# Fitting a minibinder to YhbS

A site that mixes a strand with a helix poses a twofold chemical problem. The strand offers backbone groups that need well-aligned hydrogen-bond partners, while the side chains around it include both oily and charged groups. A binder has to complement all of them while keeping its own fold.

The target here is YhbS, a predicted N-acetyltransferase from Halolactibacillus, and the binder is a 78-residue miniprotein. Every structure and binding outcome below comes from computation, with nothing measured.

Target sequence, possibly a single domain of the protein: MLTDCFRVTTHTLTPDIYIELRNKVAFKPYAYEDVVIALRHTLFSIVIFDGDKPVAIGRVVGDGRIVFFIKDVVIDPDYQRQSLGKMIMNEIDGYIDMVGCDGAYIALMATPGTEGFYEHLGFIQRPNDGLGAGMVKFLHK

Starting binder: DERLRQAAAAVRAALKEESPDTPYLLVASVLEDENGEPLFIFNALDEDGEISYWVVDSEMNVRAASYEEVQRIVIALQ

In the starting model, the binder's first strand pairs with the target strand at Phe6 and Val8. The binder's sheet and second helix cover the target helix running through Met87, Asn90 and Met98. Each trial makes substitutions in the incumbent, the best design so far, and is compared with it.

## Trial 1: L25M + S29L

What happens with methionine and leucine in the binder's first strand?

Prediction: The pair is predicted to boost binding, and this design becomes the incumbent.

Binder Leu25 rests on the target's Phe6, Ser83 and Met87. The longer, flexible Met25 keeps those partners and also reaches Gln82 and Leu84. Binder Ser29 only grazes target Val8, whereas Leu29 packs against it. Elsewhere, binder Ile51 meets target Met87, and binder Gln78 hydrogen-bonds to target Thr10. Fuller packing may explain the gain, though neither substitution can be credited alone.

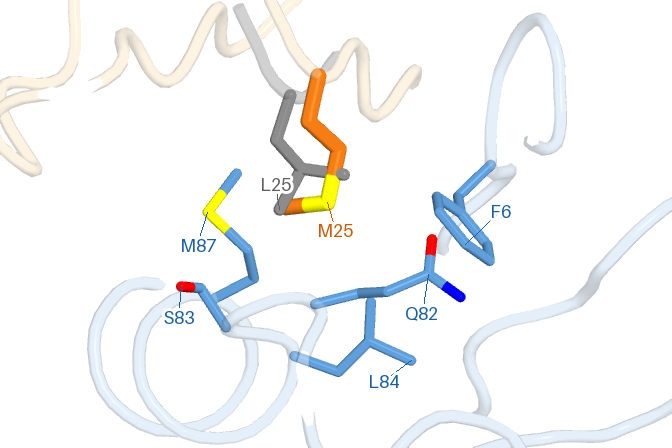
L25M beside target Phe6, Gln82, Ser83, Leu84 and Met87, with the old side chain gray, the new one orange and target residues blue. Only one of the repeated predictions is pictured each time, with dashes for its possible hydrogen bonds; a bond that most other predictions lack is treated as absent in the text.

## Trial 2: M25F + E50D

How does the binder respond to a ring at 25 and a shorter acid at 50?

Prediction: Binding is expected to diminish sharply, so the incumbent stays.

The variant has no reliable modelled pose, leaving its contacts unknown. Binder Glu50, in the third strand, has no consistent target partner to lose. Suspicion therefore falls on the rigid Phe25, which may fit poorly where methionine bends between target Phe6 and the helix. An effect of Asp50 on the binder's fold is also possible.

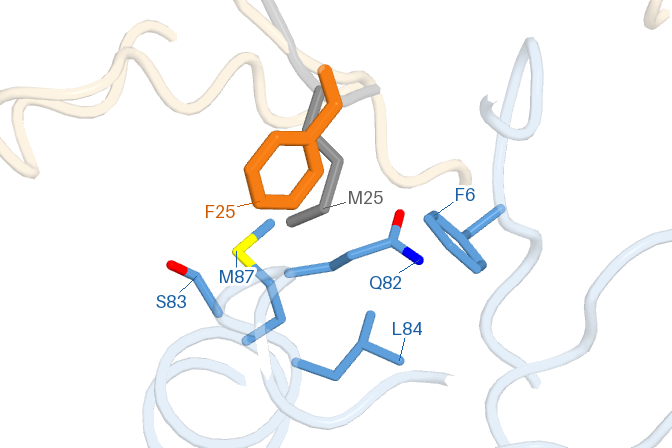
M25F, laid onto the incumbent's pose, near target Phe6, Gln82, Ser83, Leu84 and Met87.

## Trial 3: G49T + Q71Y

What follows from threonine in the third strand and tyrosine in the second helix?

Prediction: Together they are predicted to diminish binding greatly, and neither is kept.

Binder Thr49 preserves glycine's backbone hydrogen bond to target Lys86. Binder Gln71 packs on target Gly94 and hydrogen-bonds to its backbone, while Tyr71 gives that up and leans on Met98. Binder Met25 and Ile51 also leave target Met87, and the bond from binder Gln78 to target Thr10 disappears. Such scattered losses suggest that added bulk shifts the whole binder.

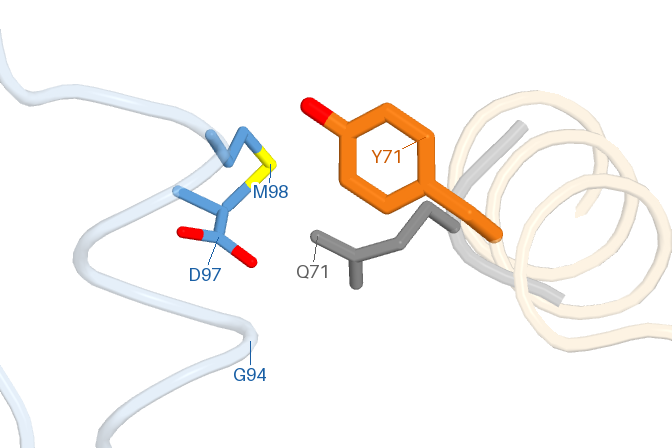
Q71Y with target Gly94, Asp97 and Met98.

## Trial 4: F42L + I75F

What if the second strand gives up a ring and the second helix acquires one?

Prediction: The exchange is predicted to boost binding, giving a new incumbent.

Binder Phe42 packs on target Cys5, which Leu42 hardly reaches. Binder Phe75 lies against target Met98, as isoleucine does, and binder Gln71 loses its hydrogen bond to target Gly94. These contacts do not explain the gain, although an aromatic face is generally a good partner for methionine's polarizable sulfur.

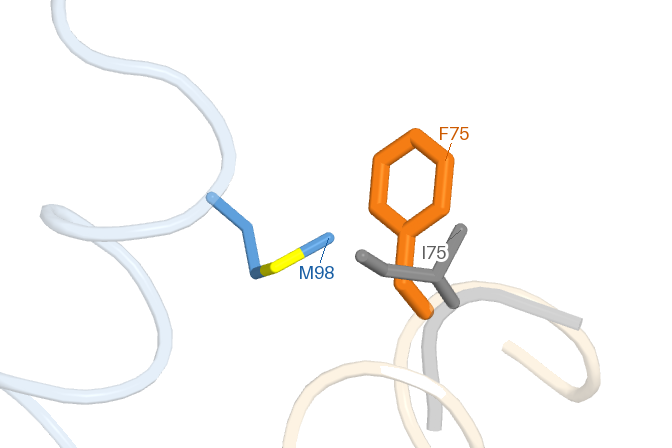
I75F beside target Met98.

## Trial 5: L26I + V27E

How do a branched isomer and an acid fare in the middle of the first strand?

Prediction: Computed binding diminishes steeply, and the incumbent stands.

No trustworthy pose emerges. In the incumbent, binder Leu26 packs on target Cys5 and pairs its backbone with Phe6, while binder Val27 sits among target Phe6, Val8 and Met87. Burying a carboxylate in that oily patch would probably be costly, and the changed branching at 26 may add to the penalty.

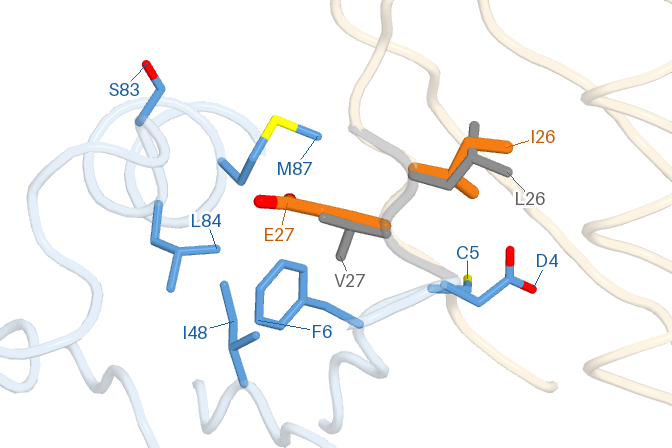
L26I + V27E, laid onto the incumbent's pose, with target residues including Cys5, Phe6, Leu84 and Met87.

## Trial 6: L4S + L26F + A28Y

What comes of serine in the first helix and two aromatic residues in the first strand?

Prediction: This combination is expected to diminish binding severely and is set aside.

The complex cannot be modelled with confidence. Binder Leu4 starts out against target Arg7, and Leu26 and Ala28 supply the backbone pairing with target Phe6 and Val8. Two large rings might crowd that pairing or the binder's own core, but the three effects cannot be separated.

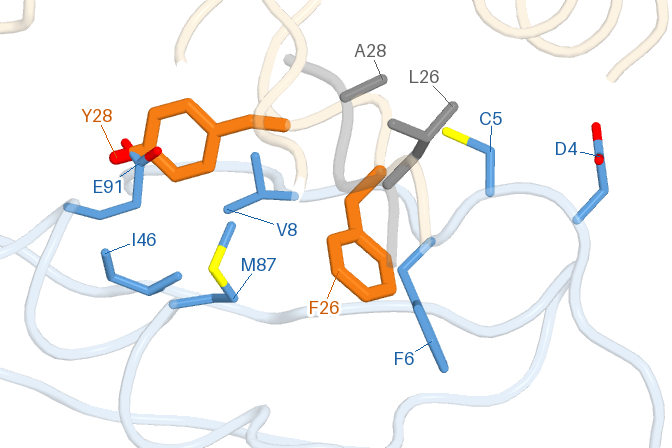
L26F + A28Y, laid onto the incumbent's pose, with target residues including Cys5, Phe6, Val8 and Met87.

## Trial 7: P23D + L29R + Q71R

What is the effect of an aspartate in a loop and two arginines facing the target?

Prediction: The trio is predicted to boost binding and carries forward as the incumbent.

Binder Arg29 retains leucine's packing on target Val8 and adds a salt bridge to Glu91. Binder Gln71 touches target Gly94 and Met98, whereas Arg71 packs on Asp97 and Met98 and forms a salt bridge with Asp97. Arginine plausibly suits both places because its hydrocarbon stem covers nonpolar surface while its tip meets an acid. Neither proline nor aspartate at binder position 23 holds a steady contact, and binder Ile51 slips off target Met87.

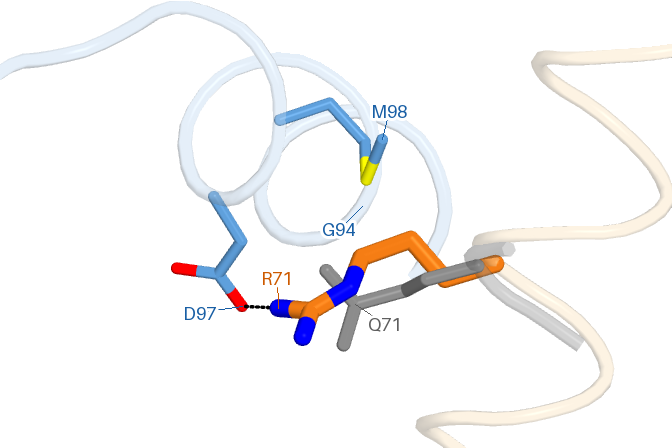
Q71R with target Gly94, Asp97 and Met98.

## Trial 8: V27A + I51E

What results from alanine at 27 and glutamate at 51?

Prediction: Modelled binding diminishes by a wide margin, so both are dropped.

Binder Ala27 still touches target Phe6 and Met87 but loses valine's contact with Val8. Binder Ile51 packs on target Lys86 and Asn90, and Glu51 turns these into a salt bridge, with packing, to Lys86 and a hydrogen bond to Asn90. Meanwhile, binder Met25, Arg29 and Asn43 lose target Leu84, Val8 and Met87, respectively. The new polar links apparently cannot repay the lost packing.

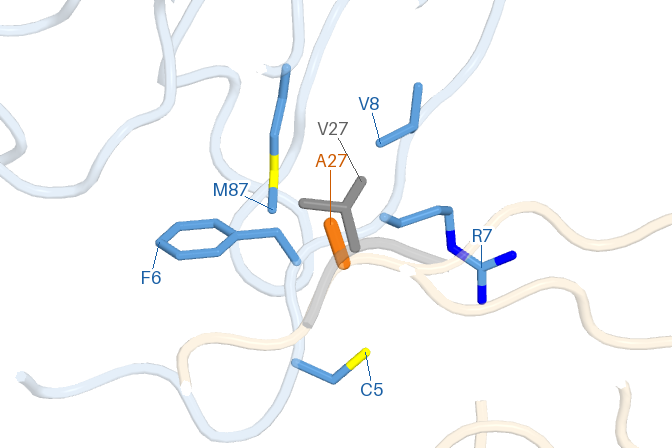
V27A with target Cys5, Phe6, Arg7, Val8 and Met87.

## Trial 9: L42Y + L45I

How does the second strand take tyrosine and isoleucine?

Prediction: A large drop in binding is predicted, and the incumbent remains.

Binder Tyr42 restores packing on target Cys5, and Ile45 touches target Met87 just as leucine does. Binder Ile51 regains Met87 too. However, binder Ala8, Met25 and Tyr53 stop packing on target Cys5, Met87 and Asn90, respectively. The new shapes may displace their neighbours, though the contacts only partly account for so large a loss.

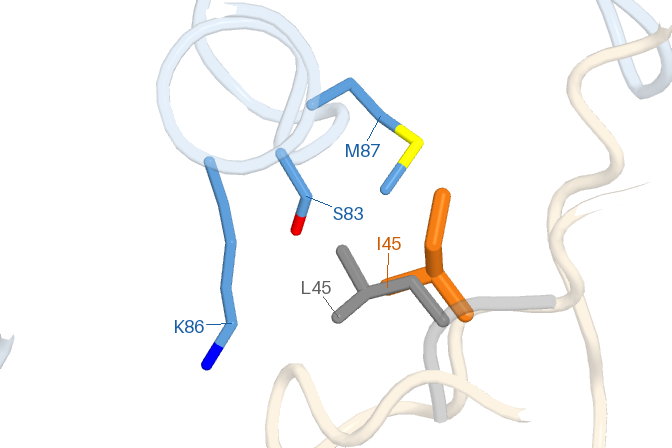
L45I with target Ser83, Lys86 and Met87.

## Trial 10: I51V + Y53H

What happens with smaller side chains on the third strand?

Prediction: They are predicted to diminish binding, and neither is retained.

Binder Val51 contacts target Met87 in place of Lys86 and Asn90. Binder Tyr53 both packs on and hydrogen-bonds to target Asn90, but His53 merely brushes it. Binder Tyr67 also stops packing on target Gly94. Both replacements seem too short to cover Asn90.

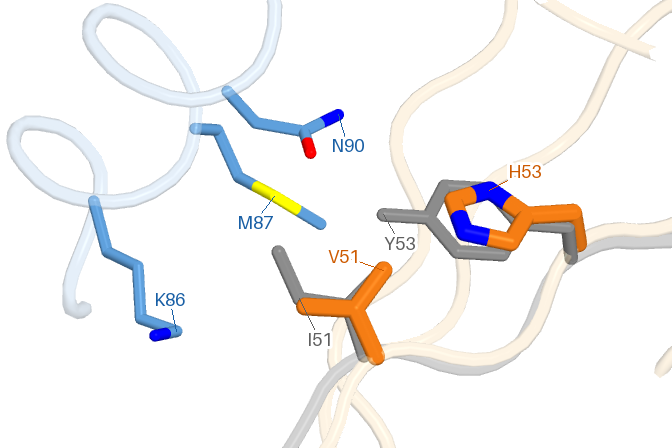
I51V + Y53H with target Lys86, Met87 and Asn90.

## Trial 11: M25T + Q78N

Do threonine at 25 and asparagine at the binder's last position make a difference?

Prediction: Computed binding is about unchanged, so the incumbent keeps its place.

Binder Thr25 holds only target Phe6, giving up methionine's contacts with Gln82, Ser83, Leu84 and Met87. Binder Asn78 preserves glutamine's hydrogen bond to target Thr10. Unless Asn78 compensates, methionine's long reach appears dispensable, which is a reason not to assign it the gain in trial 1.

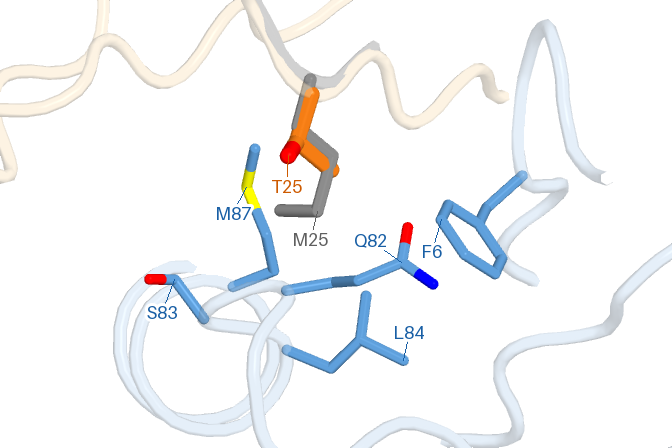
M25T with target Phe6, Gln82, Ser83, Leu84 and Met87.

## Trial 12: A28Q + R71P

What do glutamine in the first strand and proline in the second helix do?

Prediction: Binding is expected to diminish, leaving the incumbent in place.

Binder Gln28 keeps alanine's backbone bonds to target Phe6 and Val8 and adds packing on Cys5. Binder Pro71 touches target Gly94 and Met98 but forfeits arginine's salt bridge to Asp97. Binder Phe75 gains target Tyr95, while binder Leu45 and Tyr67 lose packing on target Met87 and Gly94. The missing charge pair and proline's tendency to distort helices are both plausible causes.

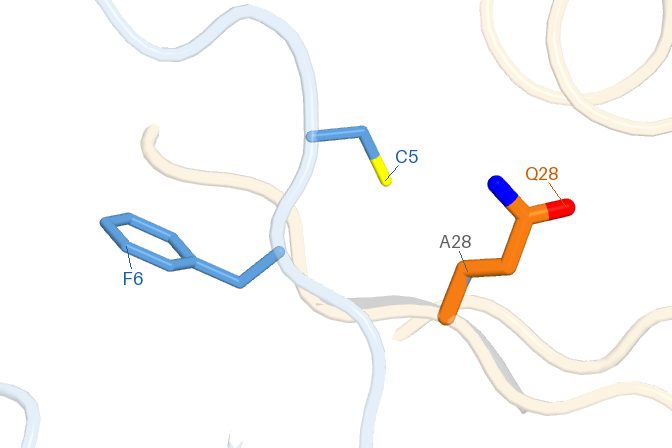
A28Q with target Cys5 and Phe6.

## Trial 13: M25R + R29A

What if the first strand carries its arginine at 25, with alanine at 29?

Prediction: The change is predicted to diminish binding and is not adopted.

Of methionine's partners, binder Arg25 keeps only target Phe6 and Gln82, and it forms no salt bridge. Binder Ala29 scarcely reaches target Val8 and cannot pair with Glu91. Since trial 11 tolerates reduced packing at 25, losing Arg29 is a likely cause, though a charge beside Phe6 may also hurt.

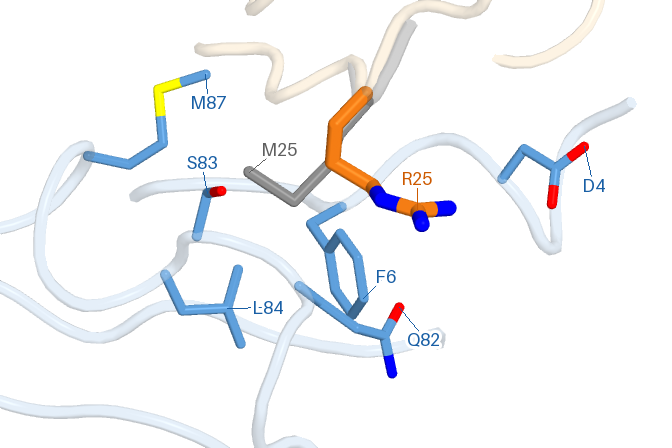
M25R with target residues including Phe6, Gln82, Leu84 and Met87.

## Trial 14: L4I + I51K

How do isoleucine at 4 and lysine at 51 compare with the incumbent's residues?

Prediction: Modelled binding diminishes substantially, and both are discarded.

Binder Ile4 packs on target Arg7, which Leu4 by now only skims. Binder Lys51 trades isoleucine's packing on target Lys86 and Asn90 for a hydrogen bond to Asn90. Binder Tyr53 loses Asn90 altogether, and binder Asn43 leaves target Met87. Repulsion from Lys86 is possible, but glutamate and valine at 51 also accompany declines, so lost packing is the more general explanation.

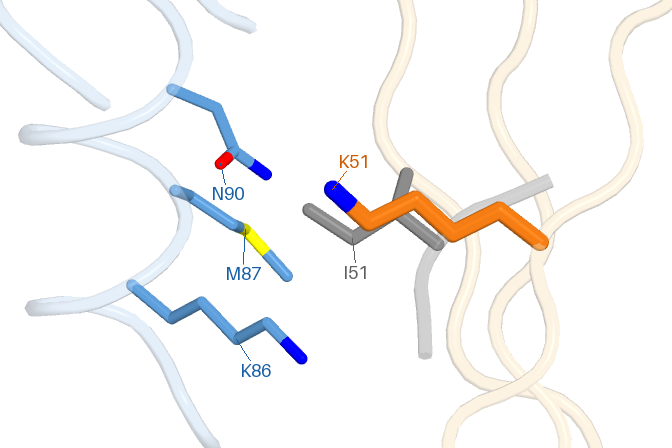
I51K with target Lys86, Met87 and Asn90.

## Trial 15: L26A + Y53W

What follows when position 26 shrinks and position 53 grows?

Prediction: The pair is predicted to diminish binding heavily, so the incumbent holds.

The variant's placement is too uncertain to assign contacts. Alanine removes most of the side chain that binder Leu26 lays on target Cys5. Tryptophan is bulkier than binder Tyr53 and lacks its hydroxyl, the likely hydrogen-bond partner of target Asn90. Either change could unsettle the interface.

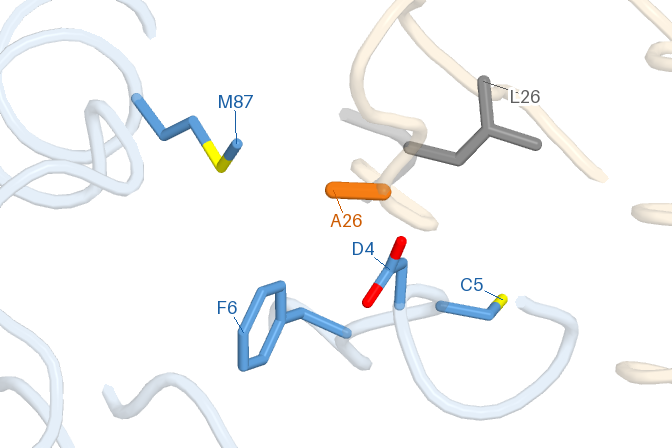
L26A with target Asp4, Cys5, Phe6 and Met87.

## Trial 16: V27F + Y67R

What is the result of phenylalanine in the first strand and arginine in the second helix?

Prediction: Binding is expected to stay roughly level, and the incumbent is retained.

Binder Phe27 keeps valine's partners and extends to target Ile48 and Leu84. Binder Arg67 makes no steady contact, surrendering tyrosine's hydrogen bonds to target Asp97 and the backbone of Asp93 and Gly94. Binder Arg71 gains a salt bridge to target Asp93. Target Met87 picks up binder Ile51 but loses Leu45 and Met25, and Met25 also leaves target Leu84. Gains and losses may simply cancel.

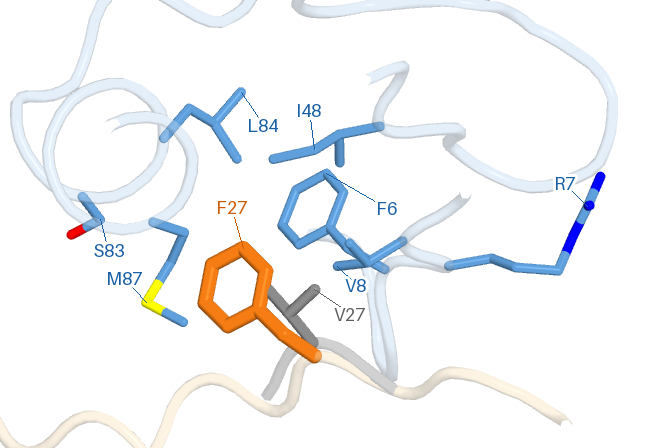
V27F with target residues including Phe6, Val8, Ile48, Leu84 and Met87.

## Trial 17: R12Q + L26R

What happens when arginine leaves the first helix and appears at 26?

Prediction: Computed binding diminishes drastically, and the substitutions are not kept.

No dependable pose is found. Binder Arg12 forms a salt bridge with target Asp4 and hydrogen-bonds to its backbone, and neutral glutamine cannot supply the charge pair. Arg26 puts a charge where binder leucine packs on target Cys5. Every replacement of Leu26 accompanies an uncertain pose, suggesting that its shape matters, although none is tried alone.

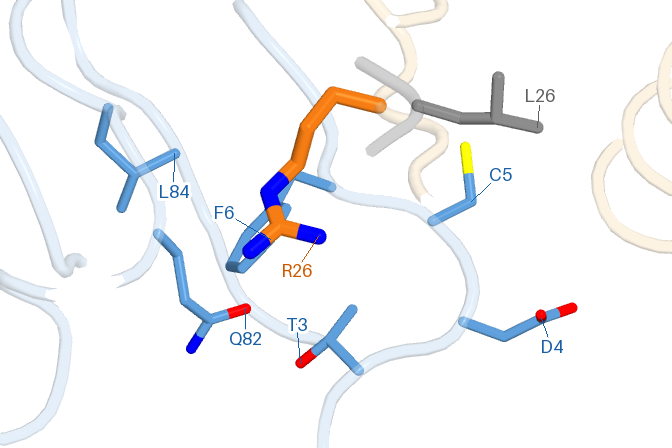
L26R, laid onto the incumbent's pose, with target residues including Asp4, Cys5 and Phe6.

## The resulting design

The best design overall comes from trial 7 and carries P23D + L25M + S29R + F42L + Q71R + I75F relative to the start. It is predicted to bind far better than the starting binder, and its interface is modelled with confidence.

Final binder: DERLRQAAAAVRAALKEESPDTDYMLVARVLEDENGEPLFILNALDEDGEISYWVVDSEMNVRAASYEEVRRIVFALQ

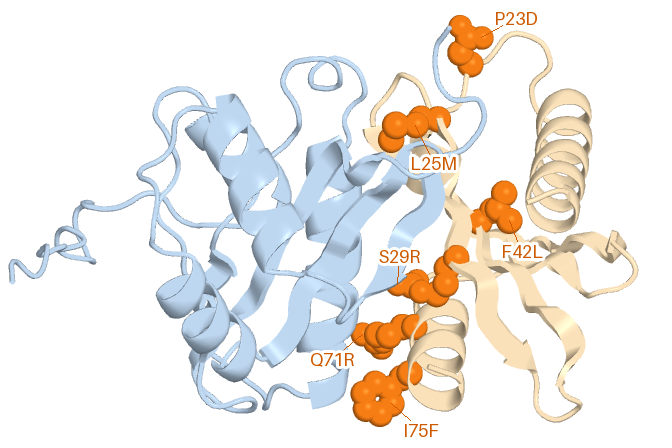
The whole final complex, with the target pale blue, the binder pale orange and side chains that differ from the start shown as orange spheres.

## What this target wants

The predictions favor a binder strand paired through positions 26 and 28 with target Phe6 and Val8. Leucine is preferred at 26, against target Cys5. Position 27 appears to need a hydrophobic side chain of at least valine's size, facing target Phe6, Val8 and Met87. Methionine fits at 25, and threonine seems tolerated.

Along the target helix, the favored binder has Leu45 on Met87, Gly49 by Lys86, Ile51 across Lys86 and Asn90, and Tyr53 on Asn90. Further along, binder Tyr67 hydrogen-bonds around target Gly94, and binder Phe75 covers target Met98 and Val99. Binder arginines at 12, 29 and 71 pair with target Asp4, Glu91 and Asp97, respectively.

The predictions argue against charge at binder positions 27 or 51, replacing Leu26 or Tyr53, phenylalanine at 25, and tyrosine or proline at 71. Because these substitutions all come with others, each preference is an inference. Overall, the models favor snug nonpolar packing at the centre, with salt bridges added where they leave that packing largely intact.